Amino acid replacements in a minibinder against a bacterial DUF664 domain-containing protein

The target is a bacterial DUF664 domain-containing protein with the sequence: MMNYARHTTIQAVEGLSTQELDFLVEAQSNSIGALLLHFAAVEYAYQLQTFEGRDLTEEELSEWGPALNLGEEGRKHIRGHDLAYYLARMDQVRLRTYQLFQTVGDDWLGKEEQDFWYHKPANYYFMWFHVFEDEINHRGQIRLIRKRIGRMELETK

The starting minibinder has the sequence: QTAEEYWALFEKIWSRFYSDYLALWKAMRRAAGGGPSAMTFDEFEQFAEEERQEFLFLFMQFVRGAQ

The predicted pose of the binder on its target:
């Protein structure tokens, strides 16, 4: 499932320039670049939670906080990068996820986190599904933003 | 987990997706000023339905993996 989502994400952003990756539909919007780093940041956070049982340190939050929070922090701190930058960061985190998954079996996916989403228990299978569905949601937003960029180009002609 | 529980989960997640997409479309409409190149609501609804069908397919794969 995660490979499928990532494949469609890569297709959705193919060929985008730095300017297009930084584009804001409105002043308060998230850029495509910020959404891409968000995928990596969320996946990294779930690696820590499910494999190490911990939250990000202050140092990790300094690095990943803008991508996790999005909004003003994302707009302020995530810009001026080309597509290769985002794809490399996403791939680096994903390769670590694959390495970690090789160390566990199906029984590990049945482990529960007692106070997870909506103060309800969730097993690790459901937690990693949430990583996947978060990427699918934001990829849909990227598809919309790209449609807006294309229409703007037509309007300026 | 019953079929009703999985269906309720799908609808809850999709409701969030649709809400996020609708808000973004509204921002796009404001930015375009309602010009002839602006995405119409019918075009948005077609986009949203295509996204829903894709997500439903993937959600059913998730359900099978949970059983």
């Amino acid at each position: 499932m995660m490979n499928y989502a990532r494949h469609t994400t890569i297709q959705a952003v193919e060929g985008l320039s730095t300017q297009e990756l930084d584009f804001l539909v409105e002043a308060q919007s998230n850029s495509i670049g910020a959404l891409l780093l968000h995928f990596a940041a969320v996946e990294y956070a779930y690696q820590l939670q499910t494999f190490e049982g911990r939250d990000l340190t202050e140092e990790e939050l300094s690095e990943w906080g803008p991508a996790l929070n999005l909004g003003e922090e994302g707009r302020k701190h995530i810009r001026g990068h080309d597509l290769a930058y985002y794809l490399a960061r996403m791939d680096q985190v994903r390769l670590r996820t694959y390495q970690l998954f090789q160390t566990v079996g199906d029984d590990w996916l049945g482990k529960e986190e007692q106070d997870f989403w909506y103060h309800k228990p969730a097993n690790y299978y459901f937690m990693w599904f949430h990583v996947f569905e978060d990427e699918i949601n934001h990829r849909g937003q990227i598809r919309l933003i790209r449609k807006r960029i294309g229409r703007m180009e037509l309007e300026t002609k | 987990q019953t079929a009703e529980e999985y269906w309720a989960l799908f609808e809850k997640i999709w409701s969030r997706f649709y809400s996020d997409y609708l808000a973004l479309w509204k921002a796009m409409r404001r930015a375009a000023g309602g010009g002839p190149s602006a995405m119409t609501f019918d075009e948005f609804e077609q986009f949203a339905e295509e996204e829903r069908q894709e997500f439903l397919f993937l959600f059913m794969q998730f359900v099978r993996g949970a059983q």

Nothing here was tested at the bench, so all structures and effects on binding are computational predictions.

In round 1, one would expect the L24E+L58F+F62Y variant to bind more tightly than the starting design, and it becomes the parent sequence for further replacements. In the binder's second helix, Phe58 keeps the leucine's contacts with target Tyr4 and Phe132 and adds Met1, Phe129, Glu133 and Ile136. Binder Tyr62 behaves much like the old phenylalanine but loses target Met1. In the first helix, binder Glu24 retains target Leu144 while giving up Val25, Gln141 and Ile145. Broader aromatic packing may explain the gain, although no single replacement can be credited.

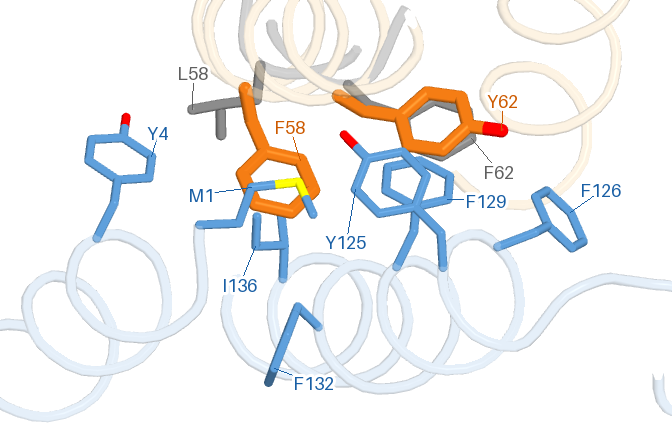
L58F and F62Y near target Tyr4, Tyr125, Phe129 and Phe132, with old side chains gray, new ones orange and target residues blue. In every panel, a dashed line is a polar contact in that particular model; some don't hold up in repeat predictions, and the text doesn't count them.

In round 2, the sequence containing K12E is predicted to bind with essentially unchanged tightness and is not kept. Lys12, in the binder's first helix, rests against target Tyr118, whereas the glutamate only grazes Trp117 and Tyr118. Tolerance of a charge reversal suggests that the lysine contributes little.

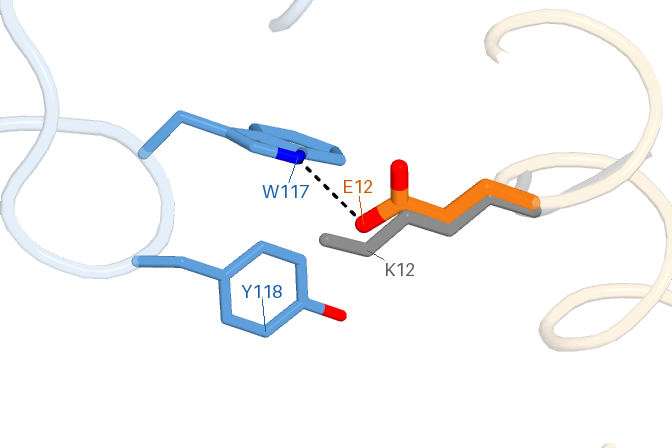
K12E beside target Trp117 and Tyr118.

In round 3, I13Y seems to hurt predicted binding, and the parent sequence stands. Ile13, in the binder's first helix, lies against target Phe129, and the tyrosine also reaches Phe126 and Glu133. However, binder Leu9 loses target Phe126, binder Phe17 loses target Ile136, and binder Glu54 loses its hydrogen bond to target Tyr4. The bulky ring may gain its contacts at the expense of the surrounding fit.

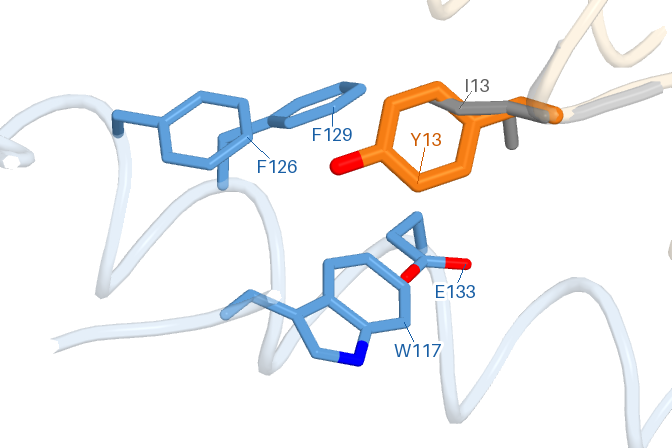
I13Y among target Trp117, Phe126, Phe129 and Glu133.

When R16K is introduced in round 4, computed binding holds steady, and the arginine stays. Arg16, in the binder's first helix, forms a salt bridge with target Glu133. Lysine keeps the positive charge but loses the bridge, merely brushing target Asn137, so this ion pair appears dispensable.

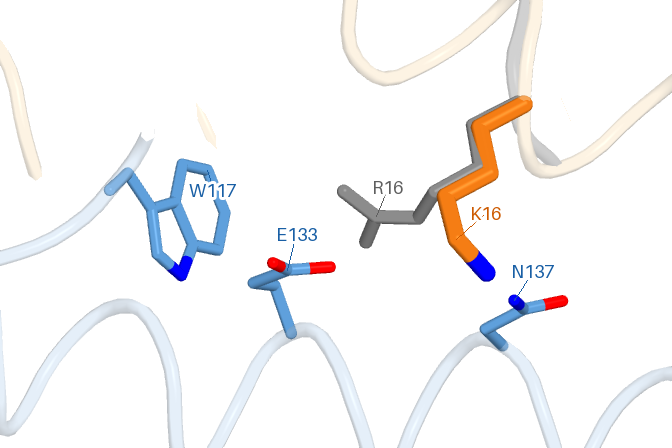
R16K near target Trp117, Glu133 and Asn137.

The M28D variant of round 5 probably binds about equally well, according to the prediction, and is set aside. Met28, in the binder's first helix, packs against target Val25, Leu144 and Arg148. Aspartate trades this packing for a salt bridge to target Arg148, and the two kinds of interaction may be of similar value here.

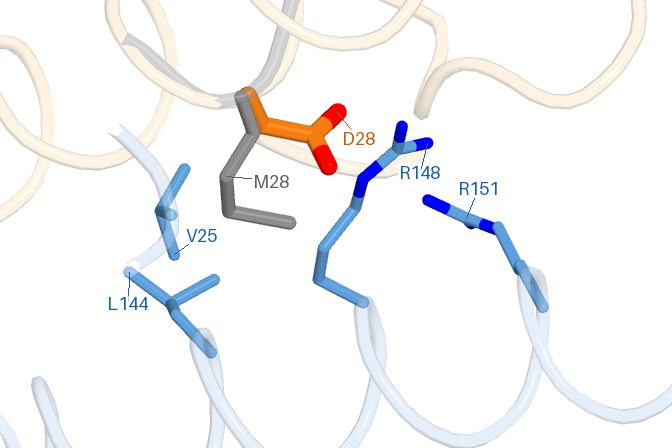
M28D with target Val25, Leu144, Arg148 and Arg151.

In round 6, one would expect the A27Y variant to bind more weakly than the parent sequence, and it is dropped. At this position in the binder's first helix, both alanine and tyrosine touch target Glu26, so the larger ring finds no new partner. Farther away, binder Tyr62 gains target Met1 while binder Phe55 loses target Glu133. These shifts do not clearly explain the decline.

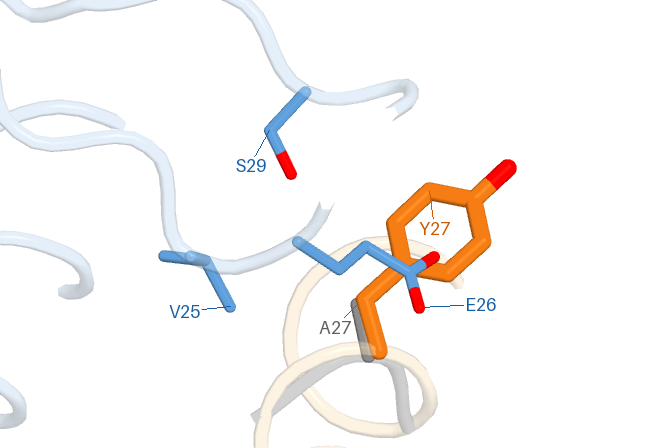
A27Y beside target Val25, Glu26 and Ser29.

In round 7, the sequence containing A31T is modelled as binding about as tightly as before, and the alanine is retained. Ala31, in the binder's first helix, touches target Val25. Threonine hydrogen-bonds to the backbone of that valine and to target Arg148, and also contacts target Glu26. The new bonds may only repay the cost of removing water from polar groups, or be offset by binder Met28 parting from target Val25.

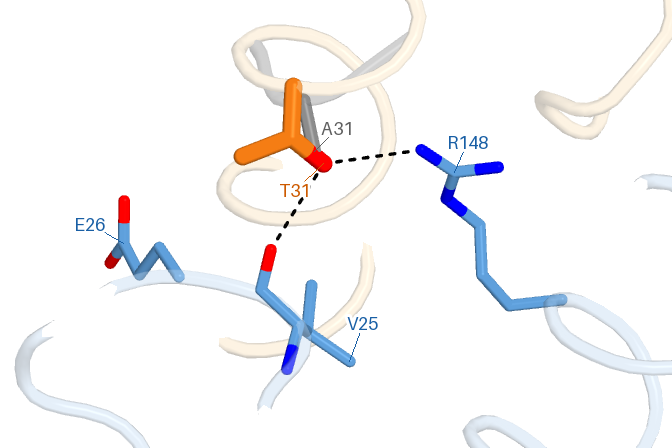
A31T near target Val25, Glu26 and Arg148.

When F47R is introduced in round 8, predicted binding declines, and the replacement is discarded. Phe47, in the binder's second helix, covers target Gly140, Arg143, Leu144 and Lys147. Arginine keeps only the contact with target Lys147, bringing like charges together. Repulsion and lost packing are plausible causes, as a flat ring suits the space over a glycine and the nonpolar stems of neighbouring side chains.

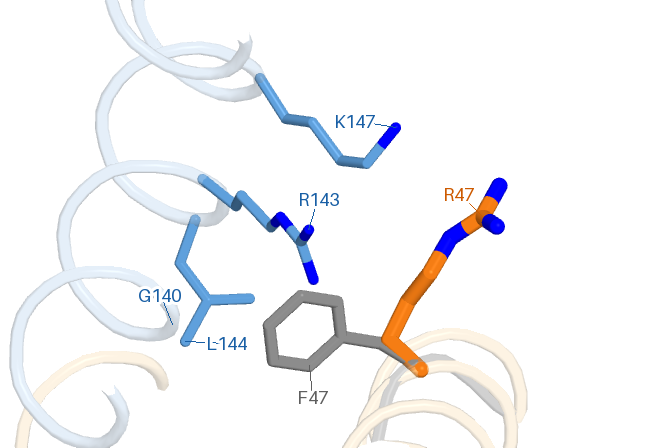
F47R among target Gly140, Arg143, Leu144 and Lys147.

The D20S+M39K+E54N variant of round 9 is predicted to bind far worse and is not carried forward. In the binder's first helix, Ser20 hydrogen-bonds to target Gln141 instead of Asn137. In the binder's loop, Lys39 loses the methionine's packing against target Leu144 and Lys147. In its second helix, Asn54 keeps the hydrogen bond to target Tyr4 but cannot form the glutamate's salt bridges with Arg139 and Arg143. Binder Glu50 picks up target Arg143, apparently without making up the loss. Both packing and charge may matter, but their shares cannot be separated.

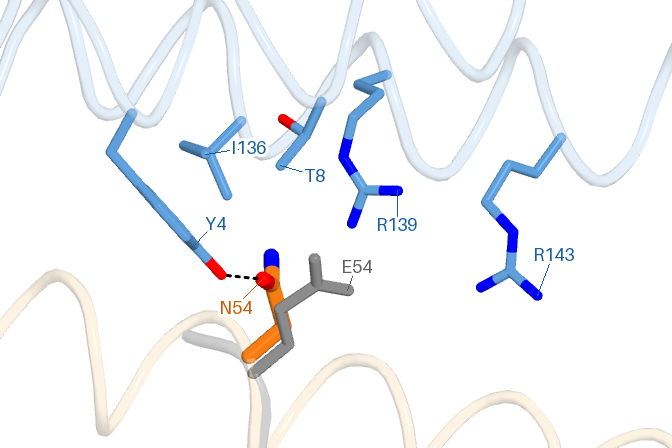
E54N with target Tyr4, Thr8, Ile136, Arg139 and Arg143.

In round 10, one would expect the F17H variant to bind more tightly, and it becomes the parent sequence. Phe17, in the binder's first helix, lies against target Glu133, Ile136 and Asn137, a largely polar patch. Histidine gives up the isoleucine, keeps the other contacts and adds a hydrogen bond to target Glu133. A ring that both packs and hydrogen-bonds probably suits this patch better. A new backbone hydrogen bond from binder Ala31 to target Arg148 may also contribute.

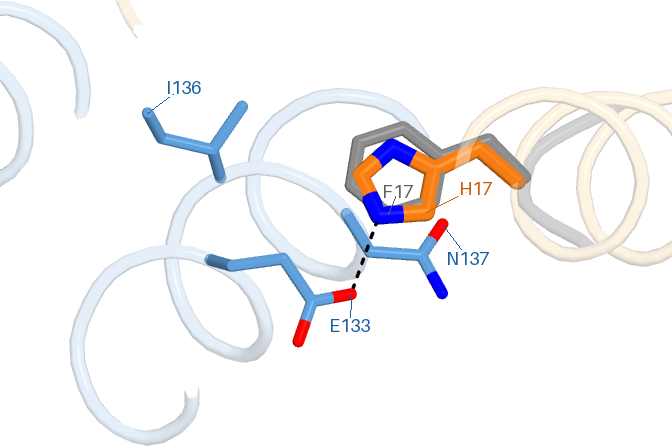
F17H beside target Glu133, Ile136 and Asn137.

In round 11, the sequence containing Q61E binds with about the same computed tightness, leaving the parent sequence in place. Gln61, in the binder's second helix, only skims target Met1, Tyr4 and Tyr125, and glutamate is similarly peripheral. Binder Ile13 and His17 lose packing against target Glu133 at no evident cost.

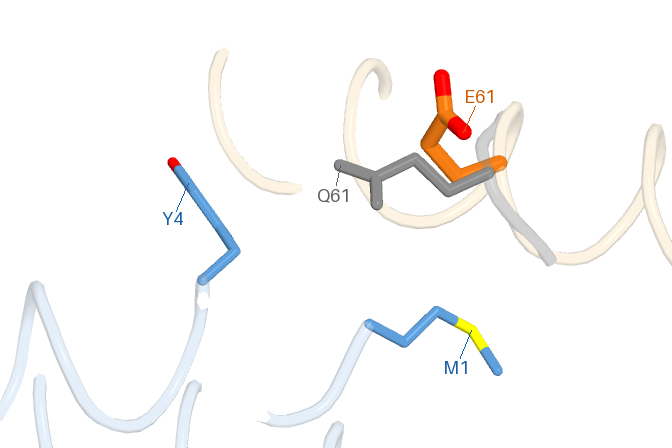
Q61E near target Met1 and Tyr4.

In round 12, I13P seems to hurt predicted binding severely and is rejected. Binder Ile13 now contacts target Trp117, Phe129 and Glu133, of which proline keeps only Glu133. Binder Lys12 also loses target Tyr118, and binder Glu54 loses target Tyr4. Proline lacks the backbone amide hydrogen that a helix needs, so distortion of the first helix may compound the lost packing.

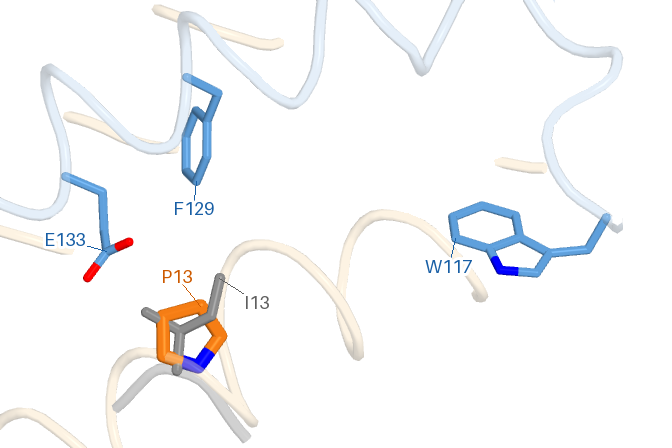
I13P with target Trp117, Phe129 and Glu133.

When E43L+E54L+F58Y is introduced in round 13, modelled binding declines sharply, and the parent sequence is retained. All three sites lie in the binder's second helix, where Glu43 pairs with target Arg151, Glu54 engages target Tyr4, Arg139 and Arg143, and Phe58 fills a mostly nonpolar patch. The variant cannot be placed reliably on the target, so its contacts are unknown. The leucines remove complementary charges and the tyrosine might bury a hydroxyl, but none can be blamed individually.

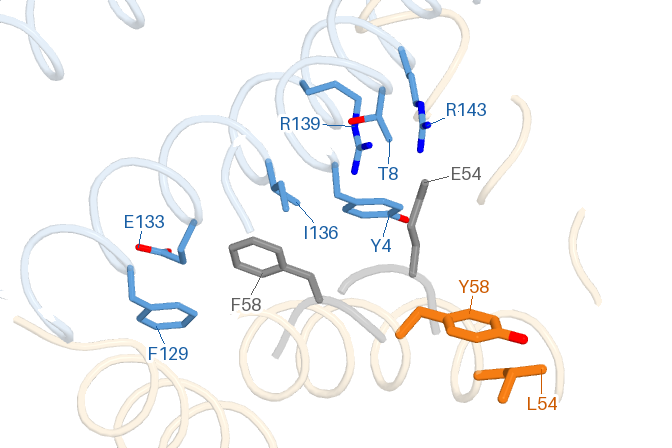
F58Y and E54L laid onto the parent sequence's pose, near target Tyr4, Phe129, Arg139 and Arg143.

The G65F variant of round 14 probably binds worse, by the prediction, and the glycine stays. Near the end of the binder's second helix, Gly65 scarcely reaches target Tyr125, whereas phenylalanine packs against it. Meanwhile, binder Ile13 and His17 lose packing against target Glu133, and binder Ala31 loses its hydrogen bond to target Arg148. Added bulk at this end may shift how the whole binder sits.

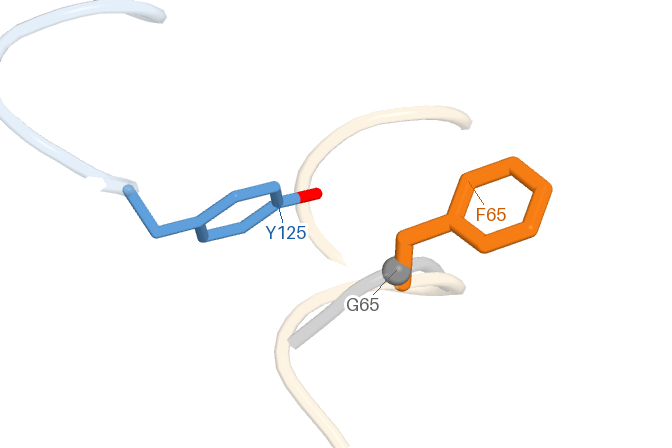
G65F beside target Tyr125.

In round 15, one would expect the D20N variant to bind more tightly, and it is adopted as the parent sequence. Asp20, in the binder's first helix, hydrogen-bonds to target Asn137. Asparagine keeps that bond, packs against the same residue and also bonds to target Gln141. Nearby, binder His17 gains a hydrogen bond to the backbone of target Glu133, and binder Glu24 gains one to target Gln141. An amide can donate as well as accept hydrogen bonds, which probably matches the target's amides better than a carboxylate does.

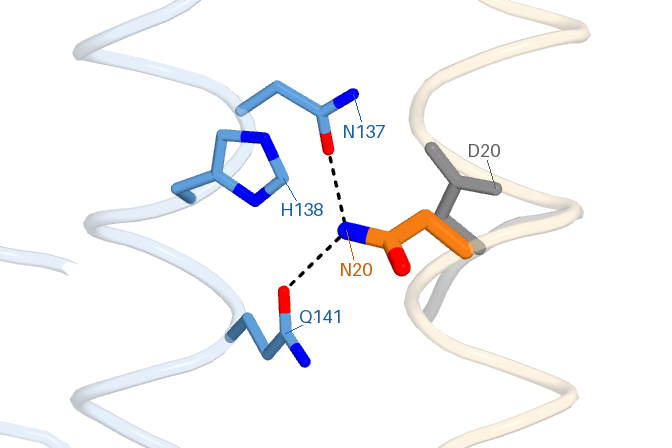
D20N near target Asn137, His138 and Gln141.

In round 16, the sequence containing Q61E, now alongside Asn20, is predicted to bind with unchanged tightness and is not kept. Binder Gln61 lightly touches target Met1 and Tyr125, and glutamate brushes only the tyrosine. As before, the added charge appears to find no partner.

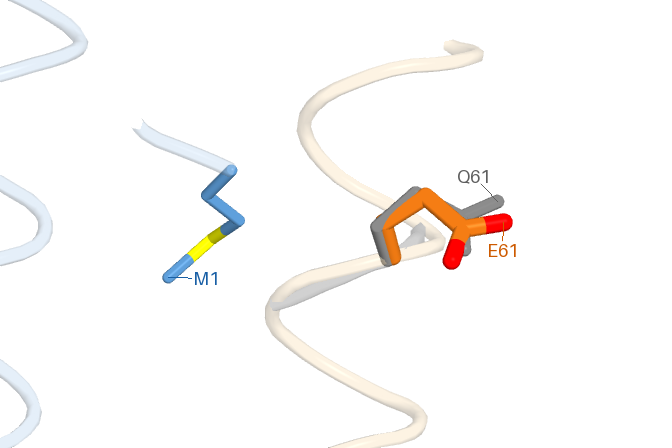
Q61E beside target Met1.

In round 17, K12E+S15A+E50R seems not to matter for predicted binding, and the parent sequence stands. Binder Glu12 keeps the lysine's contact with target Tyr118 and adds a hydrogen bond to target Trp117. Binder positions 15 and 50, in the first and second helices, make no lasting target contact before or after replacement, which is consistent with the neutral result.

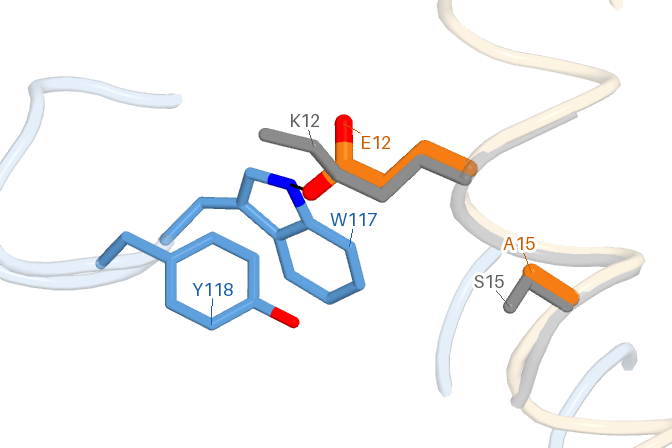
K12E and S15A with target Trp117 and Tyr118.

When K12E alone is introduced in round 18, computed binding holds steady, and the lysine stays. Binder Glu12 again preserves the packing against target Tyr118 and bonds to target Trp117. This suggests that the extra bond brings little net benefit, and that the accompanying replacements in round 17 were not masking a gain.

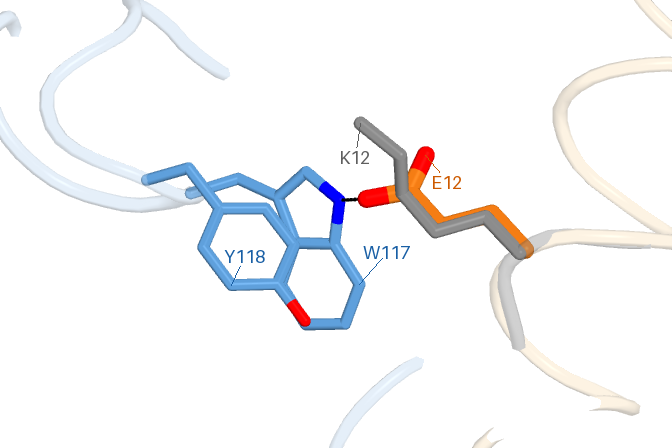
K12E near target Trp117 and Tyr118.

The S19A variant of round 19 is expected to bind about equally well and is not adopted. Neither serine nor alanine at this site in the binder's first helix stays in contact with the target, so the hydroxyl appears unnecessary.

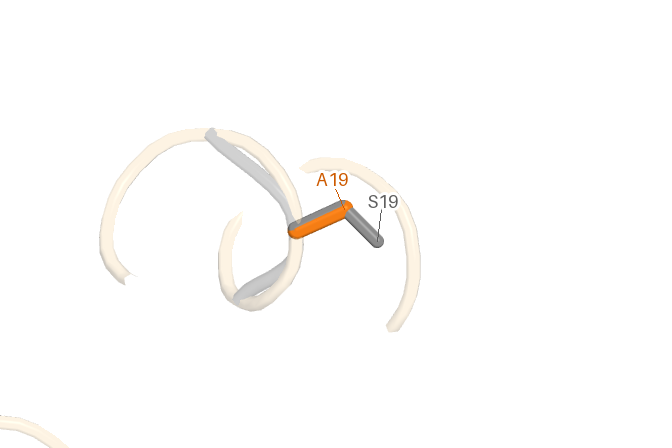
S19A, with no target residue close enough to be drawn.

The best design overall carries F17H+D20N+L24E+L58F+F62Y. It has a confidently modelled interface and is predicted to bind far better than the starting design. Its sequence is: QTAEEYWALFEKIWSRHYSNYLAEWKAMRRAAGGGPSAMTFDEFEQFAEEERQEFLFFFMQYVRGAQ

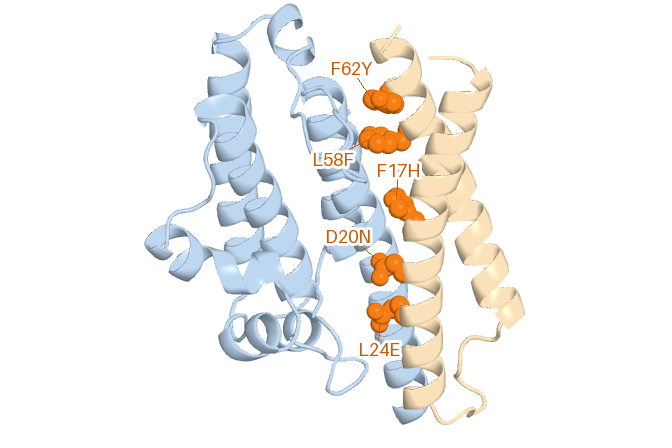
The final complex, with the target pale blue, the binder pale orange and the replaced side chains as orange spheres.

The predictions favor a binder that meets each part of this target with matching chemistry. Along the first helix, they favor side chains that both pack and hydrogen-bond, with binder His17, Asn20 and Tyr21 facing target Glu133, Asn137 and Gln141. The histidine and asparagine have the clearest support, since each improves predicted binding as a single replacement. Binder position 13 does better with the moderately sized, nonpolar isoleucine than with tyrosine or proline.

Along the second helix, the favored design places binder Phe47 over target Gly140 and Leu144, with Met39 of the binder's loop alongside. It sets binder Phe58 and Tyr62 against the aromatic cluster around target Phe129, and pairs binder Glu43, Glu51 and Glu54 with the basic patch of target Arg139, Arg143 and Arg151. Apart from binder Phe47, these roles rest on modelled contacts or combined replacements.

The predictions disfavor arginine at binder position 47, large aromatic rings at 13, 27 and 65, proline at 13, and combinations that remove the acidic side chain at 54 along with other contacts. The replacements tried at binder positions 12, 15, 16, 19, 28, 31, 50 and 61 make little predicted difference, even where they add a hydrogen bond or salt bridge.